# Side-chain changes in an antibody Fv against a YgiT-type zinc finger protein

The target is a bacterial YgiT-type zinc finger domain-containing protein.

Target sequence: MANCPLCGGEKKLGKTIYSVDLRGGVVVVRDVPAQICSQCGEEWIDAQTAQVLEEIVNEAKKRACQVEVLSF

Starting Fv, with each chain numbered sequentially: VH: EVQLVQSGAEVKKPGSSVKVSCKASGGTFSSFGISWVRQAPGQGLEWMGVIYPSNGSTDYAQKFQGRVTITADESTSTAYMELSSLRSEDTAVYYCARATRETRSPALQYWGQGTLVTVSS VL: NFMLTQPHSVSESPGKTVTISCTRSSGSIGQSYIQWYQQRPGSAPTTVIYRNNQRPSGVPDRFSGSIDSSSNSASLTISGLKTEDEADYYCQSYDVDVSTRVFGGGTKLTVL

The two are predicted to dock like this:
């Protein structure tokens, strides 16, 4: 497992919360896989996970909810 | 804004060593790694290695392992790259570069102006 | 350890669109973020894309990036080409196994 590319600290597997404001509402995605730097706290979400999040958010836009909380 | 200012051009003989400096200003020195990247004339970018001043750790590209030493002096906000056993193929522009938190990625957002090192007999 | 392969050169006319590819030799393109740098002659590189498809502040929206898992590659697309876009372009990734940055070989873009 590679160290944090910013500060060189050790990254640990973990979960985070991703949220986005859509003007007419907010979408929160829980349990997002991430590697979290133990030194600087930066959360590293790989590119594939980021693409899945974008798809989840795009589908949530269709439902027009004011608040939506989803699991990854 | 972060600026990286490098030492001036050098002319070296084969078999000698060169040490290039990279002084950072306008930001927090110790929070981010300083990478070194070289570019031979007419050639592409070649990543050499990095130092992380916060814990002193380094990573080197395999090609340079054993010949390159990267160090940092927090009191002067300066990183150094020393390349030993110079050959004519080491003639290149040497850049220092740094990532930033704002991109949240391995991107090298800030670059020094480059230092030309010429190795000739 | 992996390599990133780019075409040596591409060319296109002002106002047109060009795509520069960056193919990863082993392991998945999706394992690490892809960055793109622009380098004009005599200058240090500048970042035009980070995290596959994000633009730093000040980079025009005609610059875009993508990845494609089926071809194991990344692409930089420049639309509405301007003569000022003539430069060398490099992709870059991070090798998580050995904690190193890897550059592609570079692509010279000529705007004719």
């Amino acid at each position: 497992m590679a160290n944090c590319p910013l500060c060189g600290g050790e990254k640990k597997l973990g979960k985070t919360i991703y949220s986005v404001d859509l003007r007419g509402g907010v979408v929160v995605v829980r349990d997002v896989p991430a590697q979290i730097c133990s030194q600087c706290g930066e959360e590293w979400i790989d590119a594939q996970t980021a693409q899945v999040l974008e798809e989840i958010v795009n589908e949530a836009k269709k439902r027009a909810c004011q608040v939506e909380v989803l699991s990854f | 804004e972060v600026q990286l200012v490098q030492s001036g051009a050098e002319v070296k003989k084969p078999g000698s060593s060169v040490k290039v400096s990279c002084k950072a200003s306008g930001g927090t020195f110790s929070s981010f790694g300083i990478s070194w990247v070289r570019q031979a004339p007419g050639q592409g970018l070649e990543w050499m290695g990095v130092i992380y001043p916060s814990n002193g750790s380094t990573d080197y590209a395999q090609k340079f392992q054993g010949r390159v030493t990267i160090t940092a002096d927090e009191s002067t906000s300066t990183a150094y790259m020393e390349l030993s056993s110079l050959r004519s193929e080491d003639t290149a522009v040497y850049y220092c570069a740094r990532a930033t938190r704002e991109t949240r990625s391995p991107a090298l957002q800030y670059w020094g102006q480059g230092t030309l090192v010429t190795v000739s007999s | 350890n992996f390599m990133l392969t780019q075409p040596h050169s591409v060319s296109e006319s002002p106002g047109k669109t060009v795509t520069i590819s960056c193919t990863r030799s082993s392991g998945s393109i999706g394992q690490s973020y892809i960055q793109w740098y622009q380098q004009r002659p005599g200058s240090a590189p500048t970042t035009v894309i980070y995290r596959n498809n994000q633009r730093p502040s000040g980079v025009p929206d005609r610059f875009s990036g993508s990845i494609d898992s089926s071809s194991n590659s990344a692409s930089l697309t420049i639309s509405g080409l301007k003569t000022e876009d003539e430069a060398d372009y490099y992709c870059q990734s991070y090798d998580v196994d050995v904690s190193t940055r890897v550059f592609g070989g570079g692509t010279k873009l000529t705007v004719l």

All structures and binding changes here are computational predictions, not measurements.

Round 1. Q: Does binding drop when light-chain Arg101, in CDR-L3, changes to Ile? A: Yes, it is predicted to drop. A long, positively charged side chain becomes a branched hydrocarbon. Neither the starting design nor this variant can be placed reliably on the target, so no contact explains the loss.

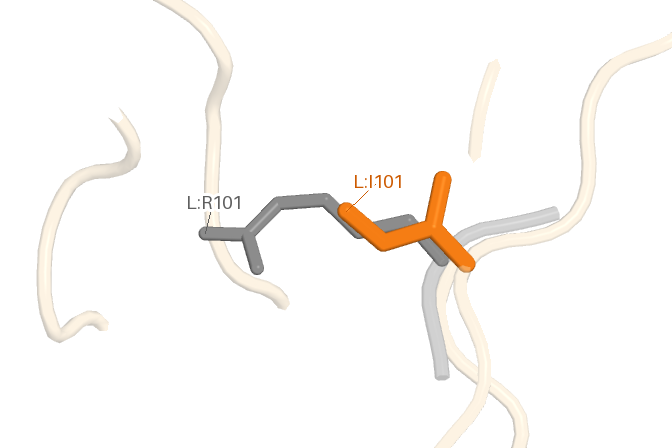
Light-chain Arg101 to Ile is overlaid on the variant's pose, old side chain gray and new orange, with no target residue (blue in other close-ups) near enough to draw. Only one of the repeated predictions is pictured each time, with dashes for its possible hydrogen bonds; a bond that most other predictions lack is treated as absent in the text.

Round 2. Q: Does changing heavy-chain Tyr52 to Ser, in CDR-H2, tighten the hold on the target? A: Seemingly not; the modelled grip loosens. Ser keeps a hydroxyl but gives up the aromatic ring. With both poses uncertain, what that ring touches is unclear.

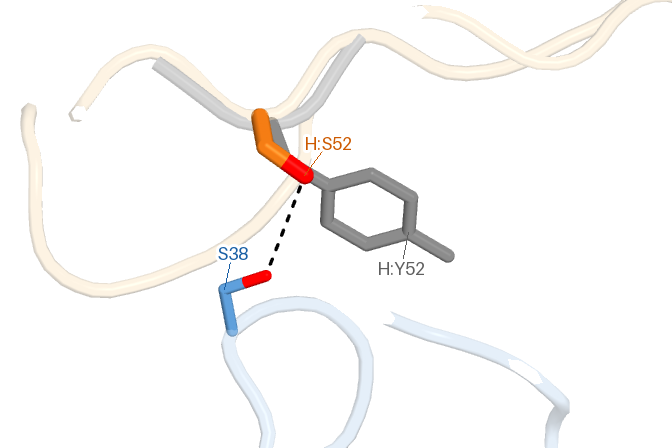
Heavy-chain Tyr52 to Ser is overlaid on the variant's pose, near target Ser38.

Round 3. Q: Does binding rise after changing heavy-chain Ser31 to Leu, in CDR-H1? A: No, predicted binding falls. Leu adds hydrophobic bulk, which generally helps only where it can be buried, and there is no dependable pose to show its surroundings.

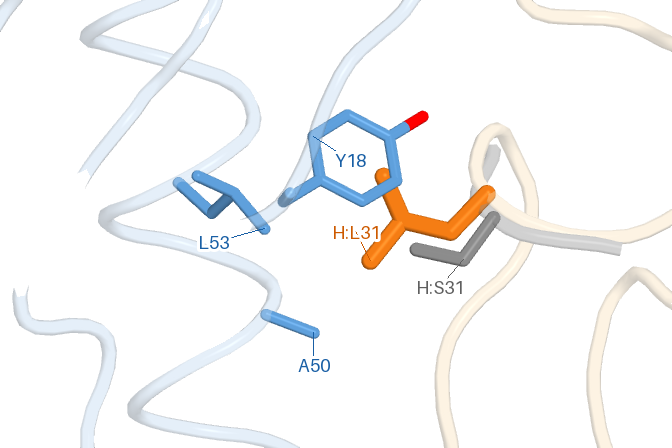
Heavy-chain Ser31 to Leu is overlaid on the variant's pose, with target Tyr18, Ala50 and Leu53.

Round 4. Q: Should heavy-chain Gly33 to His, in CDR-H1, go forward into affinity maturation? A: No; it is expected to undermine binding. Replacing Gly adds bulk and restricts the backbone. Either could matter, but the binding geometry remains unresolved.

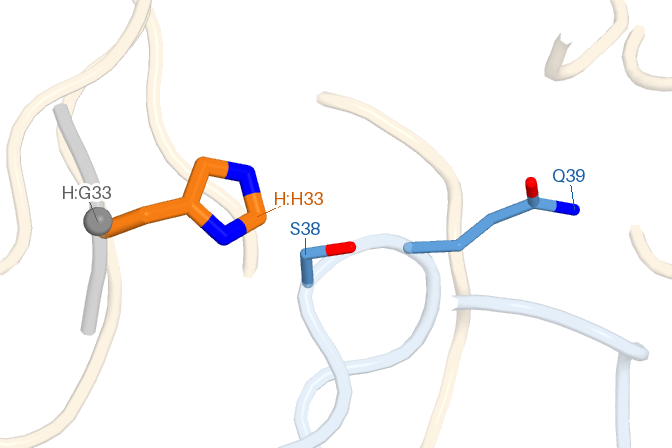
Heavy-chain Gly33 to His is overlaid on the variant's pose, beside target Ser38 and Gln39.

Round 5. Q: Consider heavy-chain Asn55 to Tyr, in CDR-H2: does binding drop? A: Yes, computed binding drops. A compact amide gives way to a large aromatic ring, again without a trustworthy interface to explain the result.

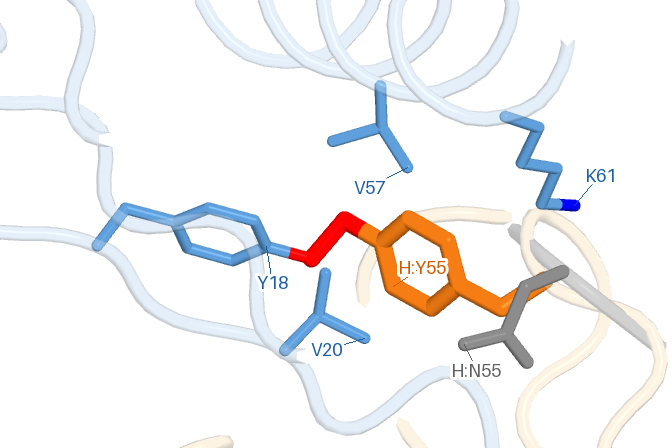
Heavy-chain Asn55 to Tyr is overlaid on the variant's pose, with target Tyr18, Val20, Val57 and Lys61.

Round 6. Q: Does the heavy-chain Tyr52 to Arg variant hold the target more tightly? A: Seemingly not; its predicted grip stays similar. Since Arg is tolerated where Ser is not, size may matter more than aromaticity here, though no reliable contacts support that inference. The current lead keeps Tyr.

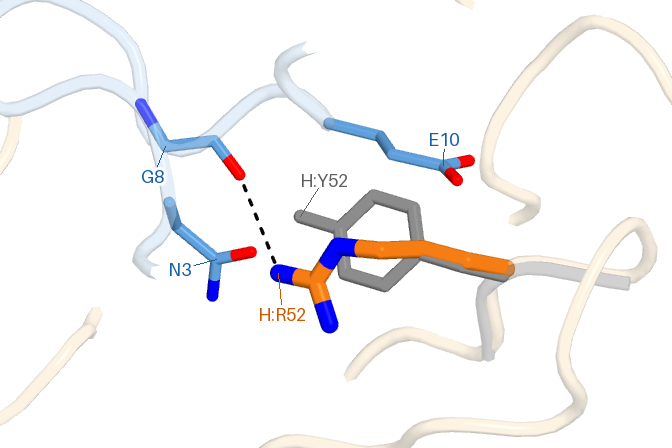
Heavy-chain Tyr52 to Arg is overlaid on the variant's pose, near target Asn3, Gly8 and Glu10.

Round 7. Q: Does binding rise with light-chain Arg101 to Lys? A: No, it falls in the model. Lys preserves the charge yet loses ground, as Ile does, hinting that Arg's reach or hydrogen-bonding pattern matters. The pose is still uncertain, and the starting design remains the current lead.

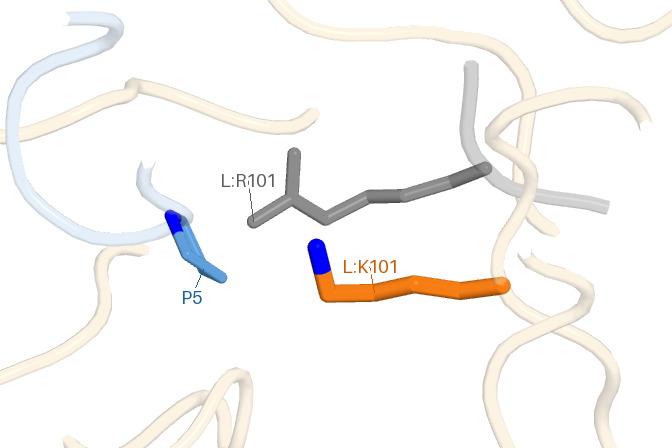
Light-chain Arg101 to Lys appears beside target Pro5.

Round 8. Q: Should heavy-chain Phe32 to Ser, in CDR-H1, be carried forward? A: Yes; it boosts predicted binding greatly. The Fv now takes a well-defined pose, with heavy-chain Ser32 resting against Leu6 in the target's N-terminal loop. Plausibly, the Phe ring crowds this approach while Ser leaves room. This variant becomes the current lead.

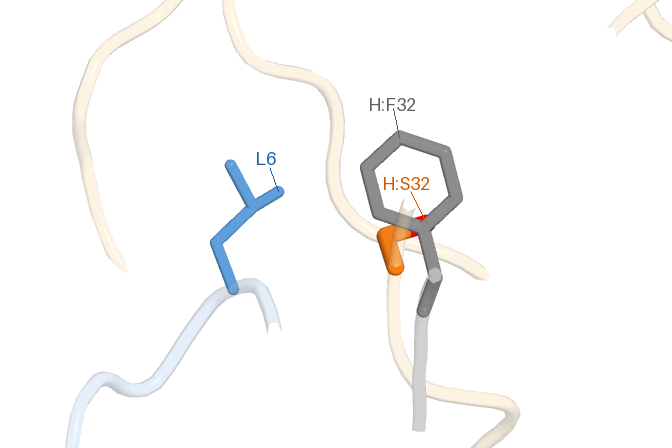
Heavy-chain Phe32 to Ser appears beside target Leu6.

Round 9. Q: Take heavy-chain Asn55 to Ser: does binding drop? A: Yes, it is predicted to drop sharply. In the current lead, this Asn hydrogen-bonds to the backbone of target Gly8; with Ser, the pose becomes uncertain. Ser may be too short to make that bond. Tyr also fares poorly in round 5, so the position seems to suit a mid-sized amide.

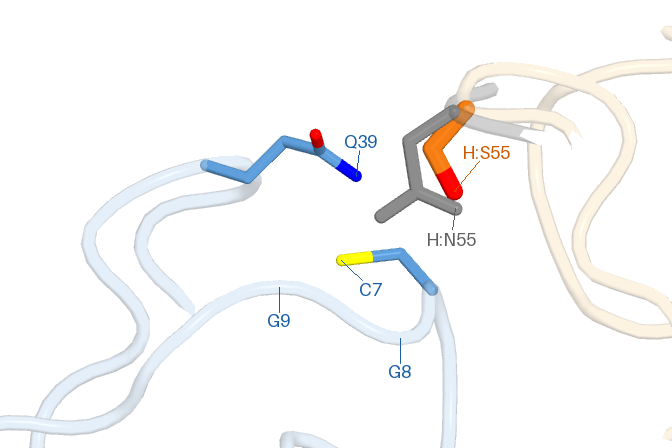
Heavy-chain Asn55 to Ser is laid onto the earlier pose, with target Cys7, Gly8, Gly9 and Gln39.

Round 10. Q: Does changing light-chain Val96 to Tyr, in CDR-L3, give a tighter hold? A: Seemingly not; the computed grip loosens. Val lies against target Ala2, and their backbones share a hydrogen bond. Tyr instead contacts target Trp44, while light-chain Tyr33 loses its contact with target Asp46. The new aromatic pairing apparently does not repay those losses, so Val stays.

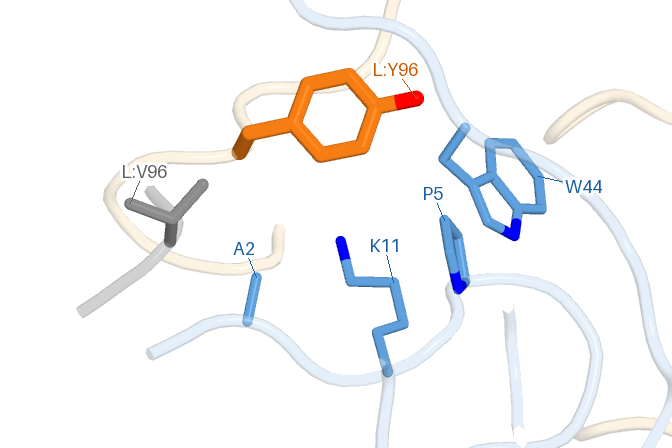
Light-chain Val96 to Tyr appears with target Ala2, Pro5, Lys11 and Trp44.

Round 11. Q: Does binding rise after changing light-chain Tyr94 to Phe, in CDR-L3? A: No, modelled binding falls steeply. Tyr sits against target Pro5 and hydrogen-bonds to the backbone of target Asn3. Phe lacks only the hydroxyl, yet the variant has no dependable pose, suggesting that this polar group helps position the target's loop.

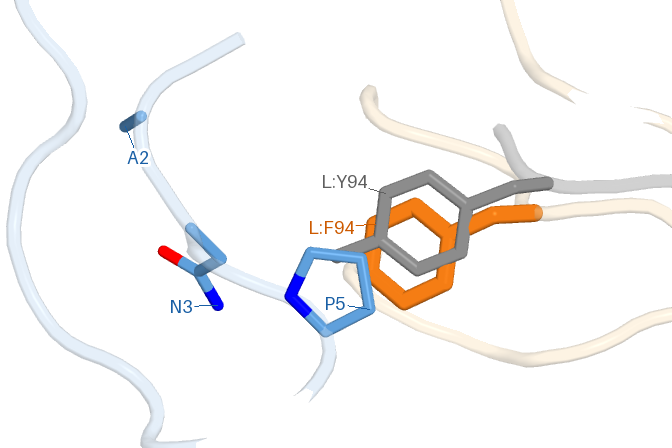
Light-chain Tyr94 to Phe appears with target Ala2, Asn3 and Pro5.

Round 12. Q: Should heavy-chain Arg104 to Ser, in CDR-H3, go into affinity maturation? A: No; it is predicted to undermine binding severely. Arg lies against Glu42 on a target strand, whereas the Ser variant cannot be placed with confidence. A short, neutral side chain probably lacks both the reach and the charge that suit this acidic partner.

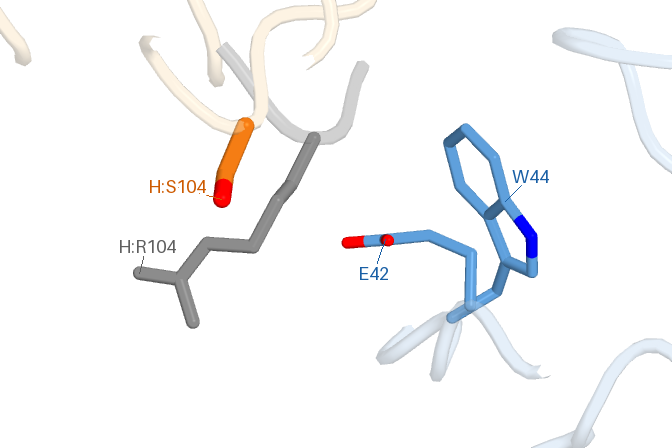
Heavy-chain Arg104 to Ser is laid onto the earlier pose, near target Glu42 and Trp44.

Round 13. Q: Does light-chain Gly30 to Phe, in CDR-L1, tighten the hold? A: Seemingly yes; predicted binding improves. Gly makes backbone hydrogen bonds with target Ala47 and Gln48. With Phe, the pose shifts: the residue's backbone bonds to target Tyr18, and it packs against that Tyr and against Leu53, Glu54 and Val57 on the target's helix. Covering this largely hydrophobic patch probably helps.

Elsewhere, heavy-chain Tyr52 gains a hydrogen bond to the backbone of target Pro5, heavy-chain Ser57 gains one to target Asn3, and heavy-chain Pro106 meets target Trp44. Light-chain Tyr33 loses its contacts with target Ile45 and Asp46. This variant becomes the current lead.

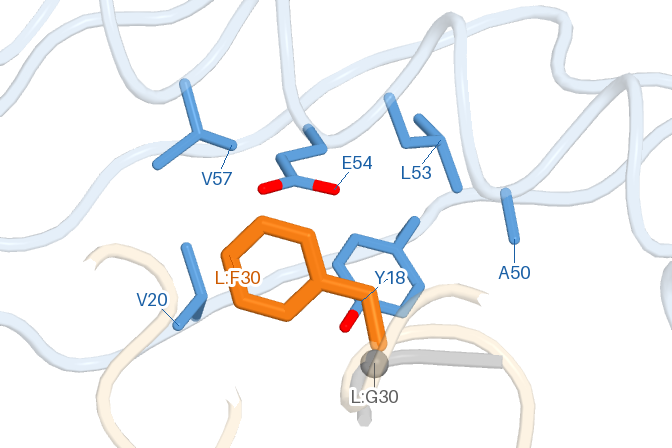
Light-chain Gly30 to Phe is overlaid on the variant's pose, with target Tyr18, Leu53, Glu54 and Val57.

Round 14. Q: Consider light-chain Asn53 to Leu, in CDR-L2: does binding drop? A: Yes, it drops in the prediction. Asn has no consistent partner, while Leu reaches target Ser19 and Val20. The pose also moves, bringing heavy-chain Arg101 against target Gln39 and letting light-chain Tyr33 hydrogen-bond to target Glu43. However, heavy-chain Arg104 loses its packing and salt bridge with target Glu42, and heavy-chain Ser57 its bond to target Asn3. Those losses seem to outweigh the gains, and Asn stays.

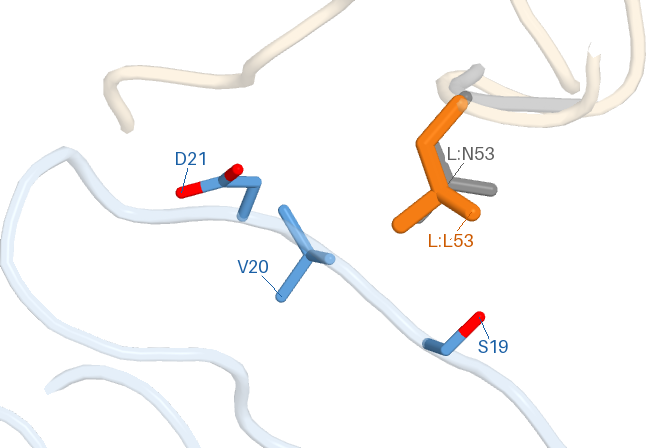
Light-chain Asn53 to Leu is overlaid on the variant's pose, near target Ser19, Val20 and Asp21.

Round 15. Q: Does binding rise after changing light-chain Phe30 to Leu? A: Yes, computed binding rises substantially. Leu keeps the backbone hydrogen bond to target Tyr18 and the contacts with target Leu53, Glu54 and Val57, but no longer packs against that Tyr. In the framework, light-chain Ile67 now touches target Val20, and light-chain Asp68 forms a salt bridge with target Lys61. The smaller side chain may cover the patch while letting the framework settle closer. The change is kept.

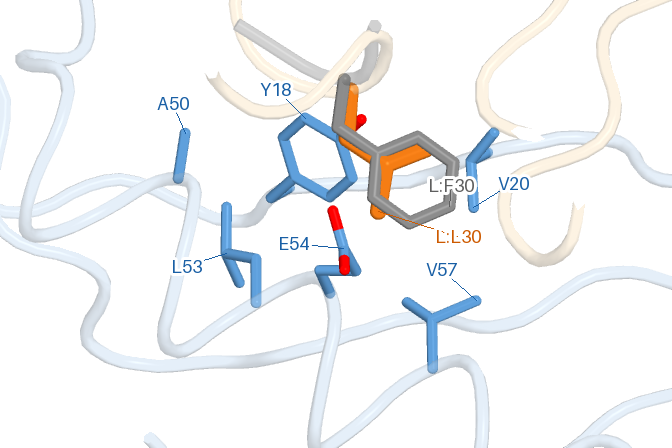
Light-chain Phe30 to Leu appears with target Tyr18, Val20, Leu53, Glu54 and Val57.

The best design overall combines heavy-chain Phe32 to Ser with light-chain Gly30 to Leu, and is predicted to bind far better than the start.

Final sequence: VH: EVQLVQSGAEVKKPGSSVKVSCKASGGTFSSSGISWVRQAPGQGLEWMGVIYPSNGSTDYAQKFQGRVTITADESTSTAYMELSSLRSEDTAVYYCARATRETRSPALQYWGQGTLVTVSS VL: NFMLTQPHSVSESPGKTVTISCTRSSGSILQSYIQWYQQRPGSAPTTVIYRNNQRPSGVPDRFSGSIDSSSNSASLTISGLKTEDEADYYCQSYDVDVSTRVFGGGTKLTVL

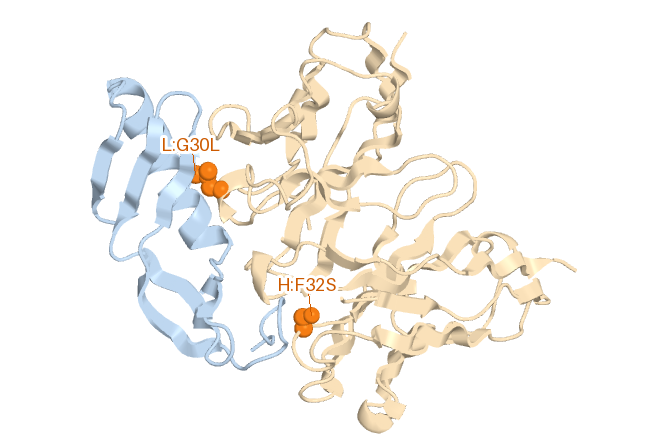
The final complex shows the target in pale blue and the binder in pale orange, with side chains that differ from the start as orange spheres.

At the target's N-terminal loop, the predictions favor a small side chain at heavy-chain position 32 and hydrogen bonds to the target backbone from heavy-chain Tyr52, heavy-chain Asn55 and light-chain Arg101. They also favor keeping heavy-chain Gly33, whose backbone bonds to target Leu6, and light-chain Tyr94, which ends up against target Pro5 and Trp44. Opposite target Glu42, they prefer the long, positive heavy-chain Arg104. On the target's helix, they favor a medium-sized hydrophobic residue at light-chain position 30, with Leu ahead of Phe and Phe ahead of Gly, supported by framework contacts to target Val20 and Lys61.

The predictions argue against bulk at heavy-chain positions 31 to 33, and against new contacts that cost existing ones, as with light-chain Tyr96 or Leu53. Even conservative swaps look costly around the target's loop, where light-chain Tyr94 does better than Phe and light-chain Arg101 better than Lys.